# Side-chain replacements in a nanobody against ribonuclease P protein component 1

A tryptophan at the very end of the chain is the most distinctive residue of the site considered here, on ribonuclease P protein component 1 from Candidatus Bathyarchaeota. The site also includes helical leucines and strands that mix hydrophobic and acidic side chains. All structures and effects on binding are computed estimates, and none has been measured.

Target sequence: MKVTPDIIRHEFIGVKGKIAESPHQSYVGICGEVIDETKNTFTILHKGKAKSVVKKSAIFDFKFSGGTIVEIDGKLLVGRPEDRLKKTLKRLW

Starting nanobody sequence: QLQLVESGGGLVQAGGSMRLSCAASRNIIFYEMGWHRQAPGKQRELVAKILFDNIKYADSVKGRFTISRDNTKNTVYLQMNSLKVEDTAVYYCAARHIGRSRLYWGQGTQVTVSS

Predicted structure:
Amino acid sequence: MKVTPDIIRHEFIGVKGKIAESPHQSYVGICGEVIDETKNTFTILHKGKAKSVVKKSAIFDFKFSGGTIVEIDGKLLVGRPEDRLKKTLKRLW
Amino acid sequence: QLQLVESGGGLVQAGGSMRLSCAASRNIIFYEMGWHRQAPGKQRELVAKILFDNIKYADSVKGRFTISRDNTKNTVYLQMNSLKVEDTAVYYCAARHIGRSRLYWGQGTQVTVSS
């Protein structure tokens, strides 16, 4: 998949990710495949255990096909994929 | 943490051209990237910024400077044409992940335009 801003307009189930930063110390270092996704959460398979993480509480490093690692603030991933970025871009620019 | 390293500064004659580069230590696709400058005794000012396909320039550089990015190299450029003595400053690369307020700064690179 070509890495463009539109990558966040898709569901993340099956994508491998790592939590790079979080104010929640228990989140830091969680790494694995996203196995479930809700409006506000990912479930990541970390060392064989399902870990539920709140999207807006973390910055993620996601690995896409081709090996590209993209840093994504979880705030951008809240809500339905098709609605992501709309308000943020209008307010920032 | 995001690290930014500027290069390409130096001495140039008025009317000349120069290209600055800013290498980032991570992928920058979701970062607002920008160039700022600070002349001696003046406040740091925005020169240009880019996020996705959106670009903004300070009025003083419009038509002379071009910001661009290469996400595959995690690098942002500032092409400076028709340079004026007034463009003399330290130029800083800046980055902010969209949705966050924290700014990351490079060390700066000196640009000196001689008449």
């Amino acid at each position: 998949m070509k890495v463009t801003p539109d990558i966040i307009r898709h569901e993340f189930i099956g994508v491998k990710g790592k939590i790079a930063e979080s104010p929640h110390q228990s989140y830091v270092g969680i790494c694995g495949e996203v196995i479930d996704e809700t409006k506000n959460t990912f479930t990541i398979l970390h060392k064989g255990k399902a870990k539920s993480v709140v999207k807006k509480s973390a910055i993620f490093d996601f690995k896409f096909s081709g090996g590209t690692i993209v840093e994504i603030d979880g705030k951008l991933l809240v809500g339905r994929p098709e609605d992501r970025l709309k308000k943020t871009l209008k307010r920032l620019w | 943490q995001l690290q930014l390293v500027e290069s390409g500064g130096g001495l140039v004659q008025a009317g000349g051209s120069m290209r600055l580069s800013c290498a980032a230590s991570r992928n920058i696709i979701f970062y607002e990237m920008g160039w700022h400058r600070q002349a001696p005794g003046k406040q740091r000012e925005l020169v240009a910024k880019i996020l996705f396909d959106n670009i903004k320039y300070a009025d003083s550089v419009k038509g002379r400077f071009t910001i661009s990015r290469d996400n595959t190299k995690n690098t942002v450029y500032l092409q400076m044409n028709s340079l004026k003595v007034e463009d003399t400053a330290v130029y800083y690369c800046a980055a902010r992940h969209i949705g966050r307020s924290r700014l990351y700064w490079g060390q700066g690179t000196q640009v000196t335009v001689s008449s």

Numbering is sequential along each chain and follows no antibody scheme. In the starting model, the binder's Glu32, Lys49, Leu51, Asn54 and Lys56 surround that tryptophan, target Trp93. Binder Ile29, Phe30, Phe52 and Ile98 cover largely hydrophobic surface, while Arg26 and Arg100 form salt bridges. Each trial modifies the reference, meaning the best design so far, which is initially the starting nanobody.

1. Were the binder to take on I98W, the predicted result would be a loss of binding. Ile98, in CDR3, rests against target Leu76 and Leu92, whereas the tryptophan variant cannot be placed reliably. The indole may be too bulky for the space between these leucines, and isoleucine stays.

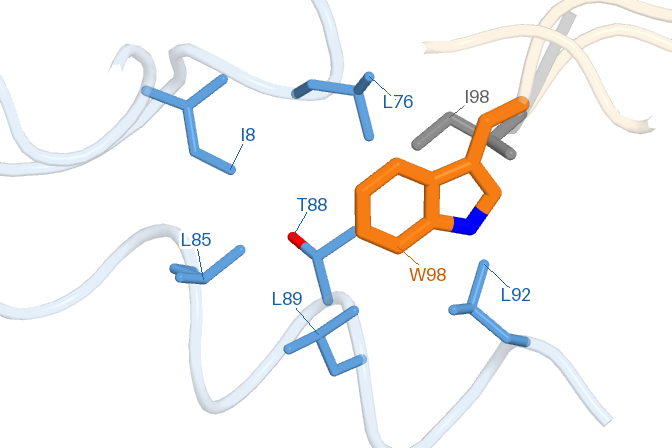
I98W near target Leu76, Thr88 and Leu92, with the old side chain in gray, the new one in orange and target residues in blue. Throughout, dashed lines are the polar contacts of just the one model drawn; the discussion ignores those that don't recur across predictions.

2. Set against the reference, I29N/F52M/H97K is predicted to bind worse. Ile29 in CDR1 lies along target Val3, Thr4 and Pro5, Phe52 in CDR2 meets target Pro5, Leu85 and Leu89, and His97 in CDR3 hydrogen-bonds to the backbone of target Glu71. The variant has no dependable binding geometry and is dropped. Poorer hydrophobic packing is plausible, but no single replacement can be blamed.

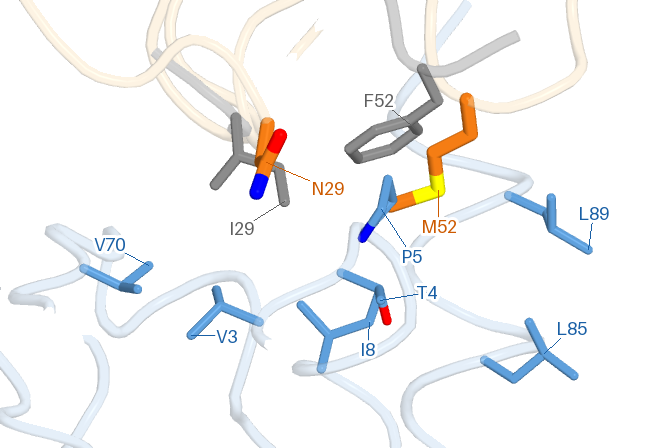
F52M and I29N with target Val3, Pro5, Leu85 and Leu89.

3. With I55T in place, the modelled binder appears to match the reference. Either side chain at this CDR2 position only grazes target Trp93, so the smaller, more polar threonine probably has little packing to disturb. The reference is unchanged.

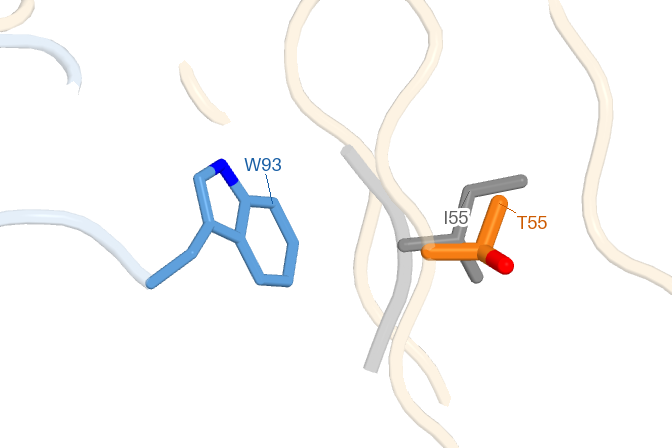
I55T beside target Trp93.

4. After I29L/H97L/I98L, the binder is predicted to hold the target far more tightly than the reference does. Leu29 keeps the contacts with target Val3, Thr4 and Pro5 and also reaches Val70. Leu97 gives up the histidine's hydrogen bond and lies against target Ile59 and Glu71, while Leu98 touches target Thr88 as well as Leu76 and Leu92. A better nonpolar fit may explain the gain, although this trial cannot apportion it. The variant becomes the reference.

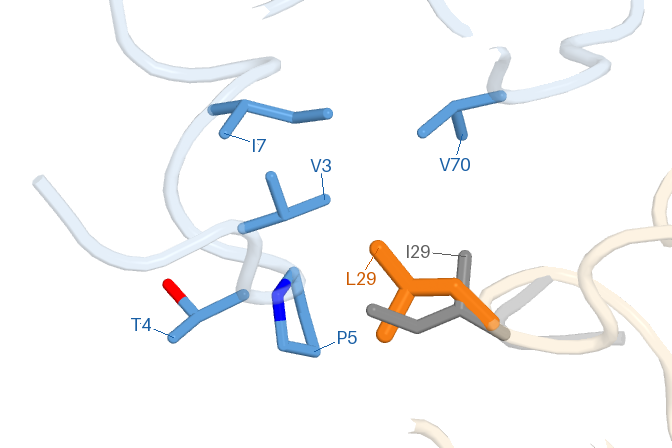
I29L with target Val3, Thr4, Pro5 and Val70.

5. The Y31F variant is expected to associate about as readily as the reference. Removing the hydroxyl from this CDR1 residue ends its hydrogen bond to target Glu71. Elsewhere, binder Arg96 gains a hydrogen bond to the backbone of target Leu92, and binder Asn27 leaves target Val70. The tyrosine's bond seems dispensable or compensated, and the replacement is not kept.

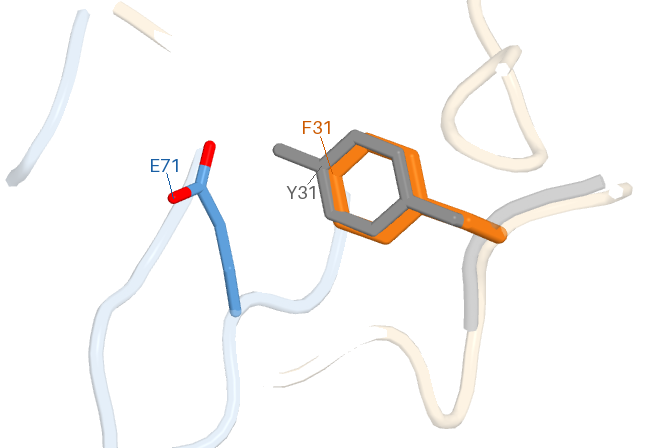
Y31F beside target Glu71.

6. For N27F/F52Y/L97Y, computed affinity is far lower than that of the reference. Binder Asn27 normally touches target Val70, Phe52 meets target Pro5, Leu85 and Leu89, and Leu97 meets target Ile59 and Glu71. No trustworthy complex emerges, so crowding by the rings or burial of a hydroxyl remains conjecture. The set is discarded.

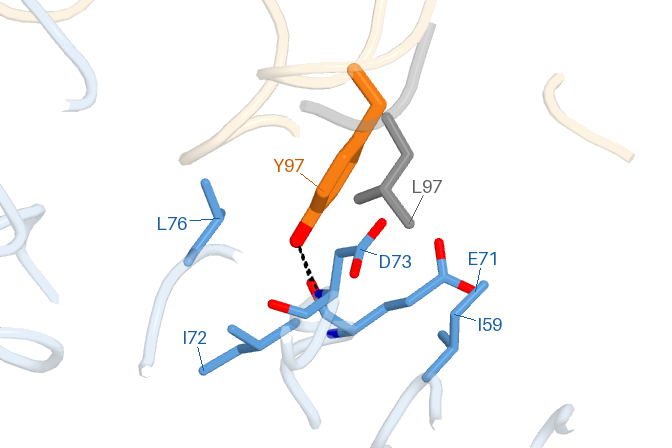
L97Y with target Ile59, Glu71, Ile72 and Asp73.

7. Were the binder to adopt F30R, a large loss of binding would be expected. Phe30, in CDR1, sits among target Pro5, Ile7, Ile8, Val70 and Ile72, and the arginine variant's position on the target is uncertain. This nonpolar patch probably offers a charged group nothing in exchange for the water it would shed. Phe30 is retained.

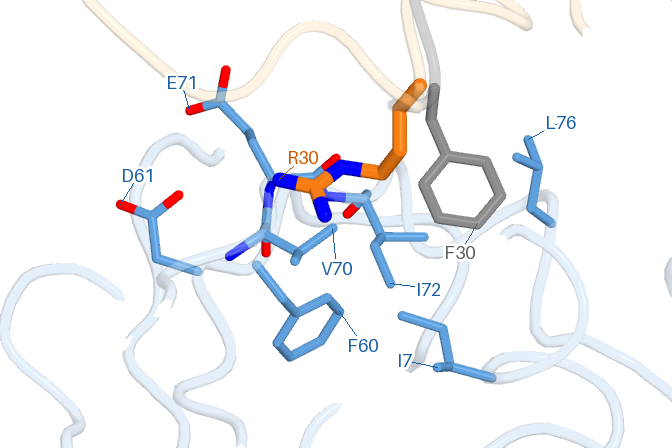
F30R, laid onto the earlier design's pose, with target Ile7, Val70 and Ile72.

8. Compared with the reference, L97N is predicted to bind far worse. Leucine contacts target Ile59 and Glu71, while the asparagine variant yields no reliable arrangement. Since the two side chains are similar in size, the loss of hydrophobic character is the likely cause, and leucine stays.

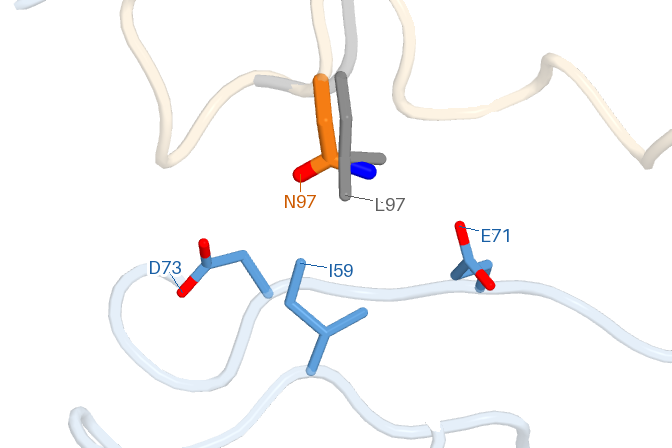
L97N with target Ile59, Glu71 and Asp73.

9. With N54G in place, the binder appears to equal the reference in predicted binding. Asn54 in CDR2 leans on target Trp93, which glycine scarcely reaches. This part of the tryptophan's surroundings seems to contribute little, and the reference stands.

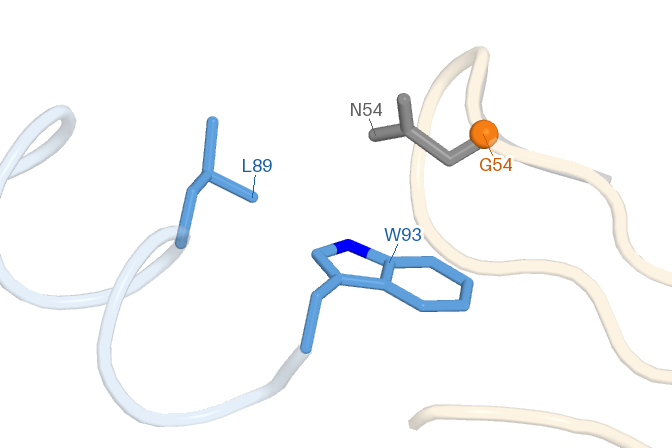
N54G near target Leu89 and Trp93.

10. After F52I/K56L/G99R, the modelled binder holds the target far more loosely than the reference does. Ile52 keeps target Pro5 and Leu89 but misses Leu85, and Leu56 largely withdraws from target Trp93. In CDR3, the backbone hydrogen bond from Gly99 to target Lys75 gives way to an arginine close to that like-charged lysine, and binder Arg100 loses its salt bridge with target Asp73. Reduced packing and repulsion could both contribute. None of the replacements is kept.

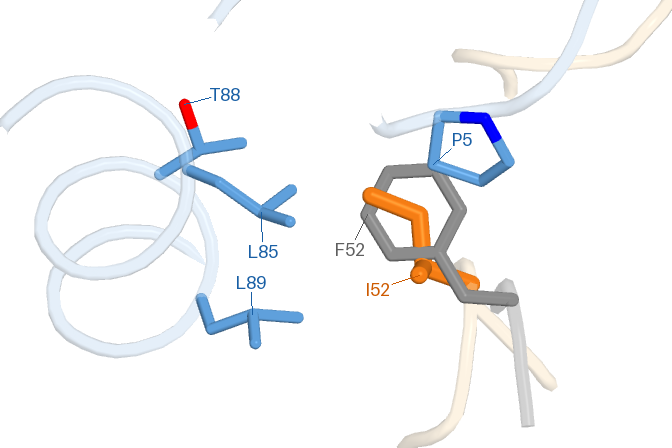
F52I with target Pro5, Leu85, Thr88 and Leu89.

11. For L97F, predicted affinity falls far below that of the reference. The ring retains target Ile59 and Glu71 and extends to Ile72 and Asp73, while binder Asn27 leaves target Val70 and binder Arg100 moves away from target Lys75. These contacts do not readily explain the loss, though a rigid ring may fit poorly beside the acidic side chains. Leu97 remains.

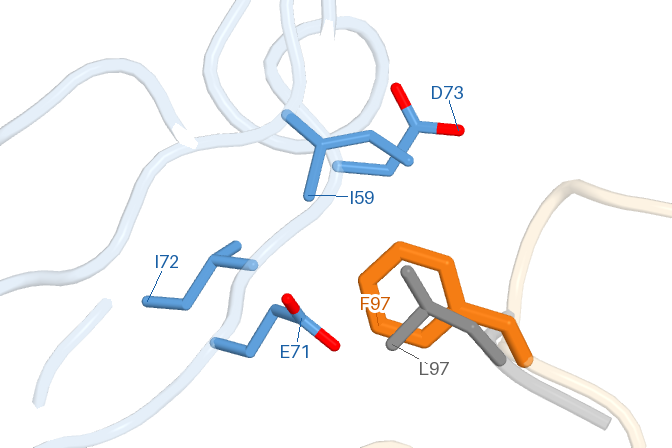
L97F with target Ile59, Glu71, Ile72 and Asp73.

12. Were the present reference to take on I55T, the predicted result would be an improvement in binding. Neither residue contacts the target steadily, but binder Arg100 gains a salt bridge with target Glu21 as binder Asn27 parts from target Val70. The effect is presumably indirect and dependent on context, since the same replacement is neutral in trial 3. Thr55 is carried forward in the new reference.

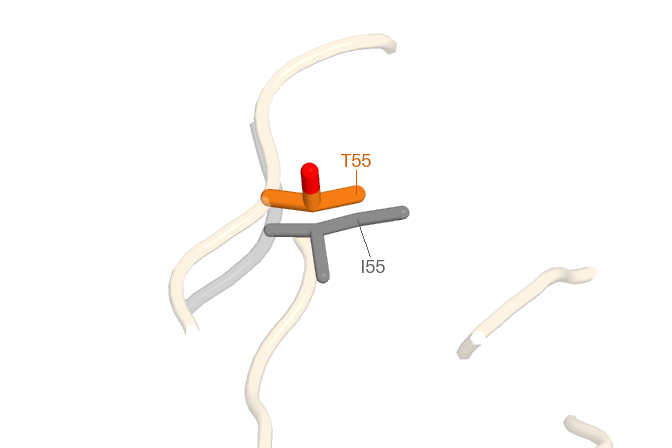
I55T, with no target residue close enough to be drawn.

13. Against this reference, L29Y/K49W/R96F is computed to bind far worse. Tyr29 hydrogen-bonds to the backbone of target Val3 but loses Pro5 and Val70. Trp49 meets target Lys90 and Leu92 instead of Trp93, and Phe96 trades a hydrogen bond to the target Leu92 backbone for packing against Arg91 and Leu92. The binder shifts, its Glu32 and Leu51 leaving Trp93 and its Phe52 leaving Leu89. The combined bulk may displace it, and the set is dropped.

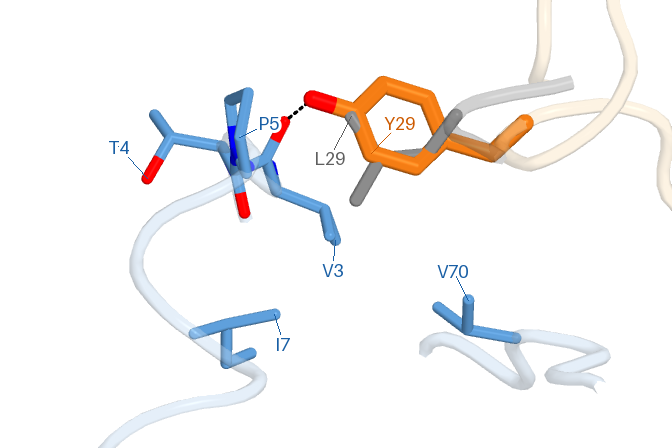
L29Y with target Val3, Thr4, Pro5 and Val70.

14. With E32Y/K56N/S101A in place, the binder is predicted to underperform the reference. Tyr32 in CDR1 still lies against target Trp93, but Asn56 lacks the longer lysine's contact with it. Position 101 makes no lasting contact in either form, and binder Asn27 regains target Val70. A less complete enclosure of the tryptophan is one possible explanation, though no replacement is isolated. The reference stands.

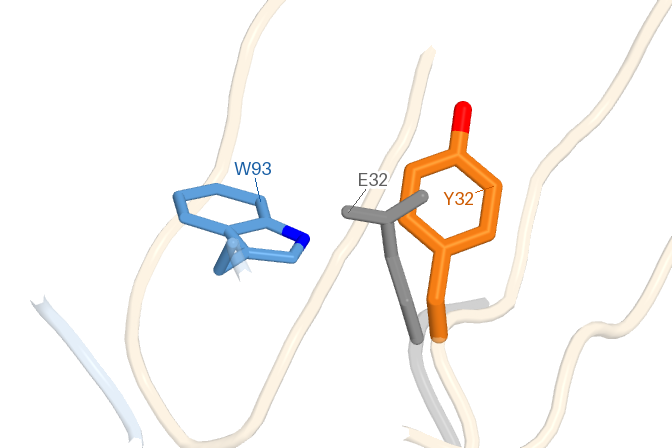
E32Y beside target Trp93.

15. After L51V, the binder is expected to hold the target about as tightly as the reference does. The shorter CDR2 side chain exchanges target Leu89 and Trp93 for Leu92, and binder Glu32 also loses Trp93. Binder Phe52 gains target Thr88 and Leu92, which may offset those losses. Leu51 is retained.

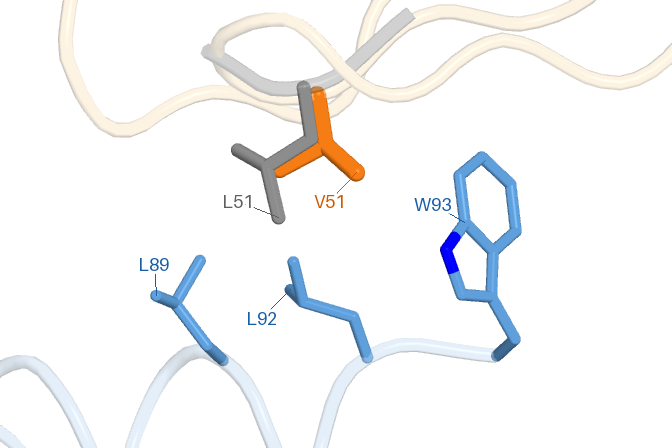
L51V with target Leu89, Leu92 and Trp93.

16. For L98I, modelled affinity is higher than that of the reference. Leu98 here touches target Leu76 and Leu92, and isoleucine adds Thr88 and Trp93. Binder Phe30 also reaches target Leu76, binder Phe52 reaches target Thr88, and binder Glu32 hydrogen-bonds to target Trp93. Branching nearer the backbone apparently suits this surface, and the replacement is kept. Because it restores the starting residue, the gain in trial 4 probably comes from Leu29, Leu97 or both.

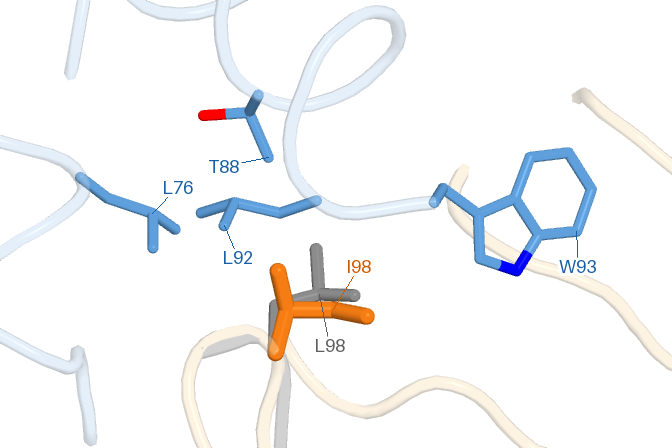
L98I with target Leu76, Thr88, Leu92 and Trp93.

The best design overall is that of trial 16. It differs from the start by I29L/I55T/H97L and is predicted to bind far better, with a confidently modelled interface.

Final sequence: QLQLVESGGGLVQAGGSMRLSCAASRNILFYEMGWHRQAPGKQRELVAKILFDNTKYADSVKGRFTISRDNTKNTVYLQMNSLKVEDTAVYYCAARLIGRSRLYWGQGTQVTVSS

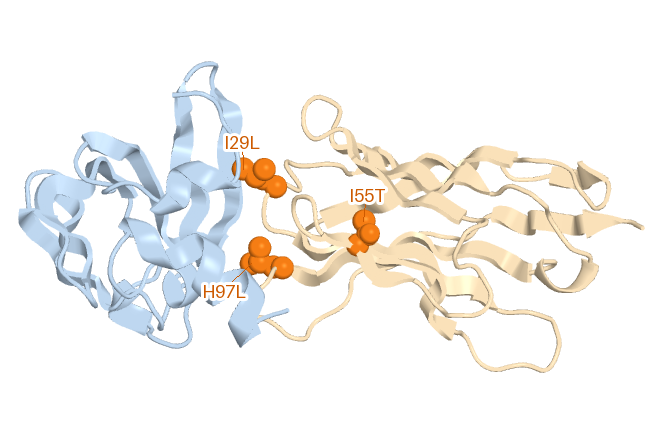
The whole final complex, with the target in pale blue, the binder in pale orange and the side chains that differ from the start as orange spheres.

The predictions favor a binder that covers this target's hydrophobic surface with closely sized side chains. The clearest preferences are phenylalanine at binder position 30, against target Ile7, Ile8, Val70 and Ile72; leucine at 97, against target Ile59 and Glu71; and isoleucine at 98, between target Leu76 and Leu92. Leucine at 29 and phenylalanine at 52 also appear suitable, though only combined replacements support them, and threonine at 55 seems to help indirectly.

Around this core, the favored design encloses target Trp93 with Glu32, Lys49, Leu51 and Lys56. It pairs its Arg26 with target Asp61 and Glu71, and its Arg100 with target Glu21 and Asp73, although neither arginine is tested directly. Phenylalanine at 31, valine at 51 and glycine at 54 are each tolerated. The predictions disfavor arginine at 30, asparagine or an aromatic ring at 97, tryptophan at 98 and, less certainly, added positive charge at 99 beside target Lys75. Fit appears to matter more than reach, since a side chain that touches more of this target can still lower predicted affinity.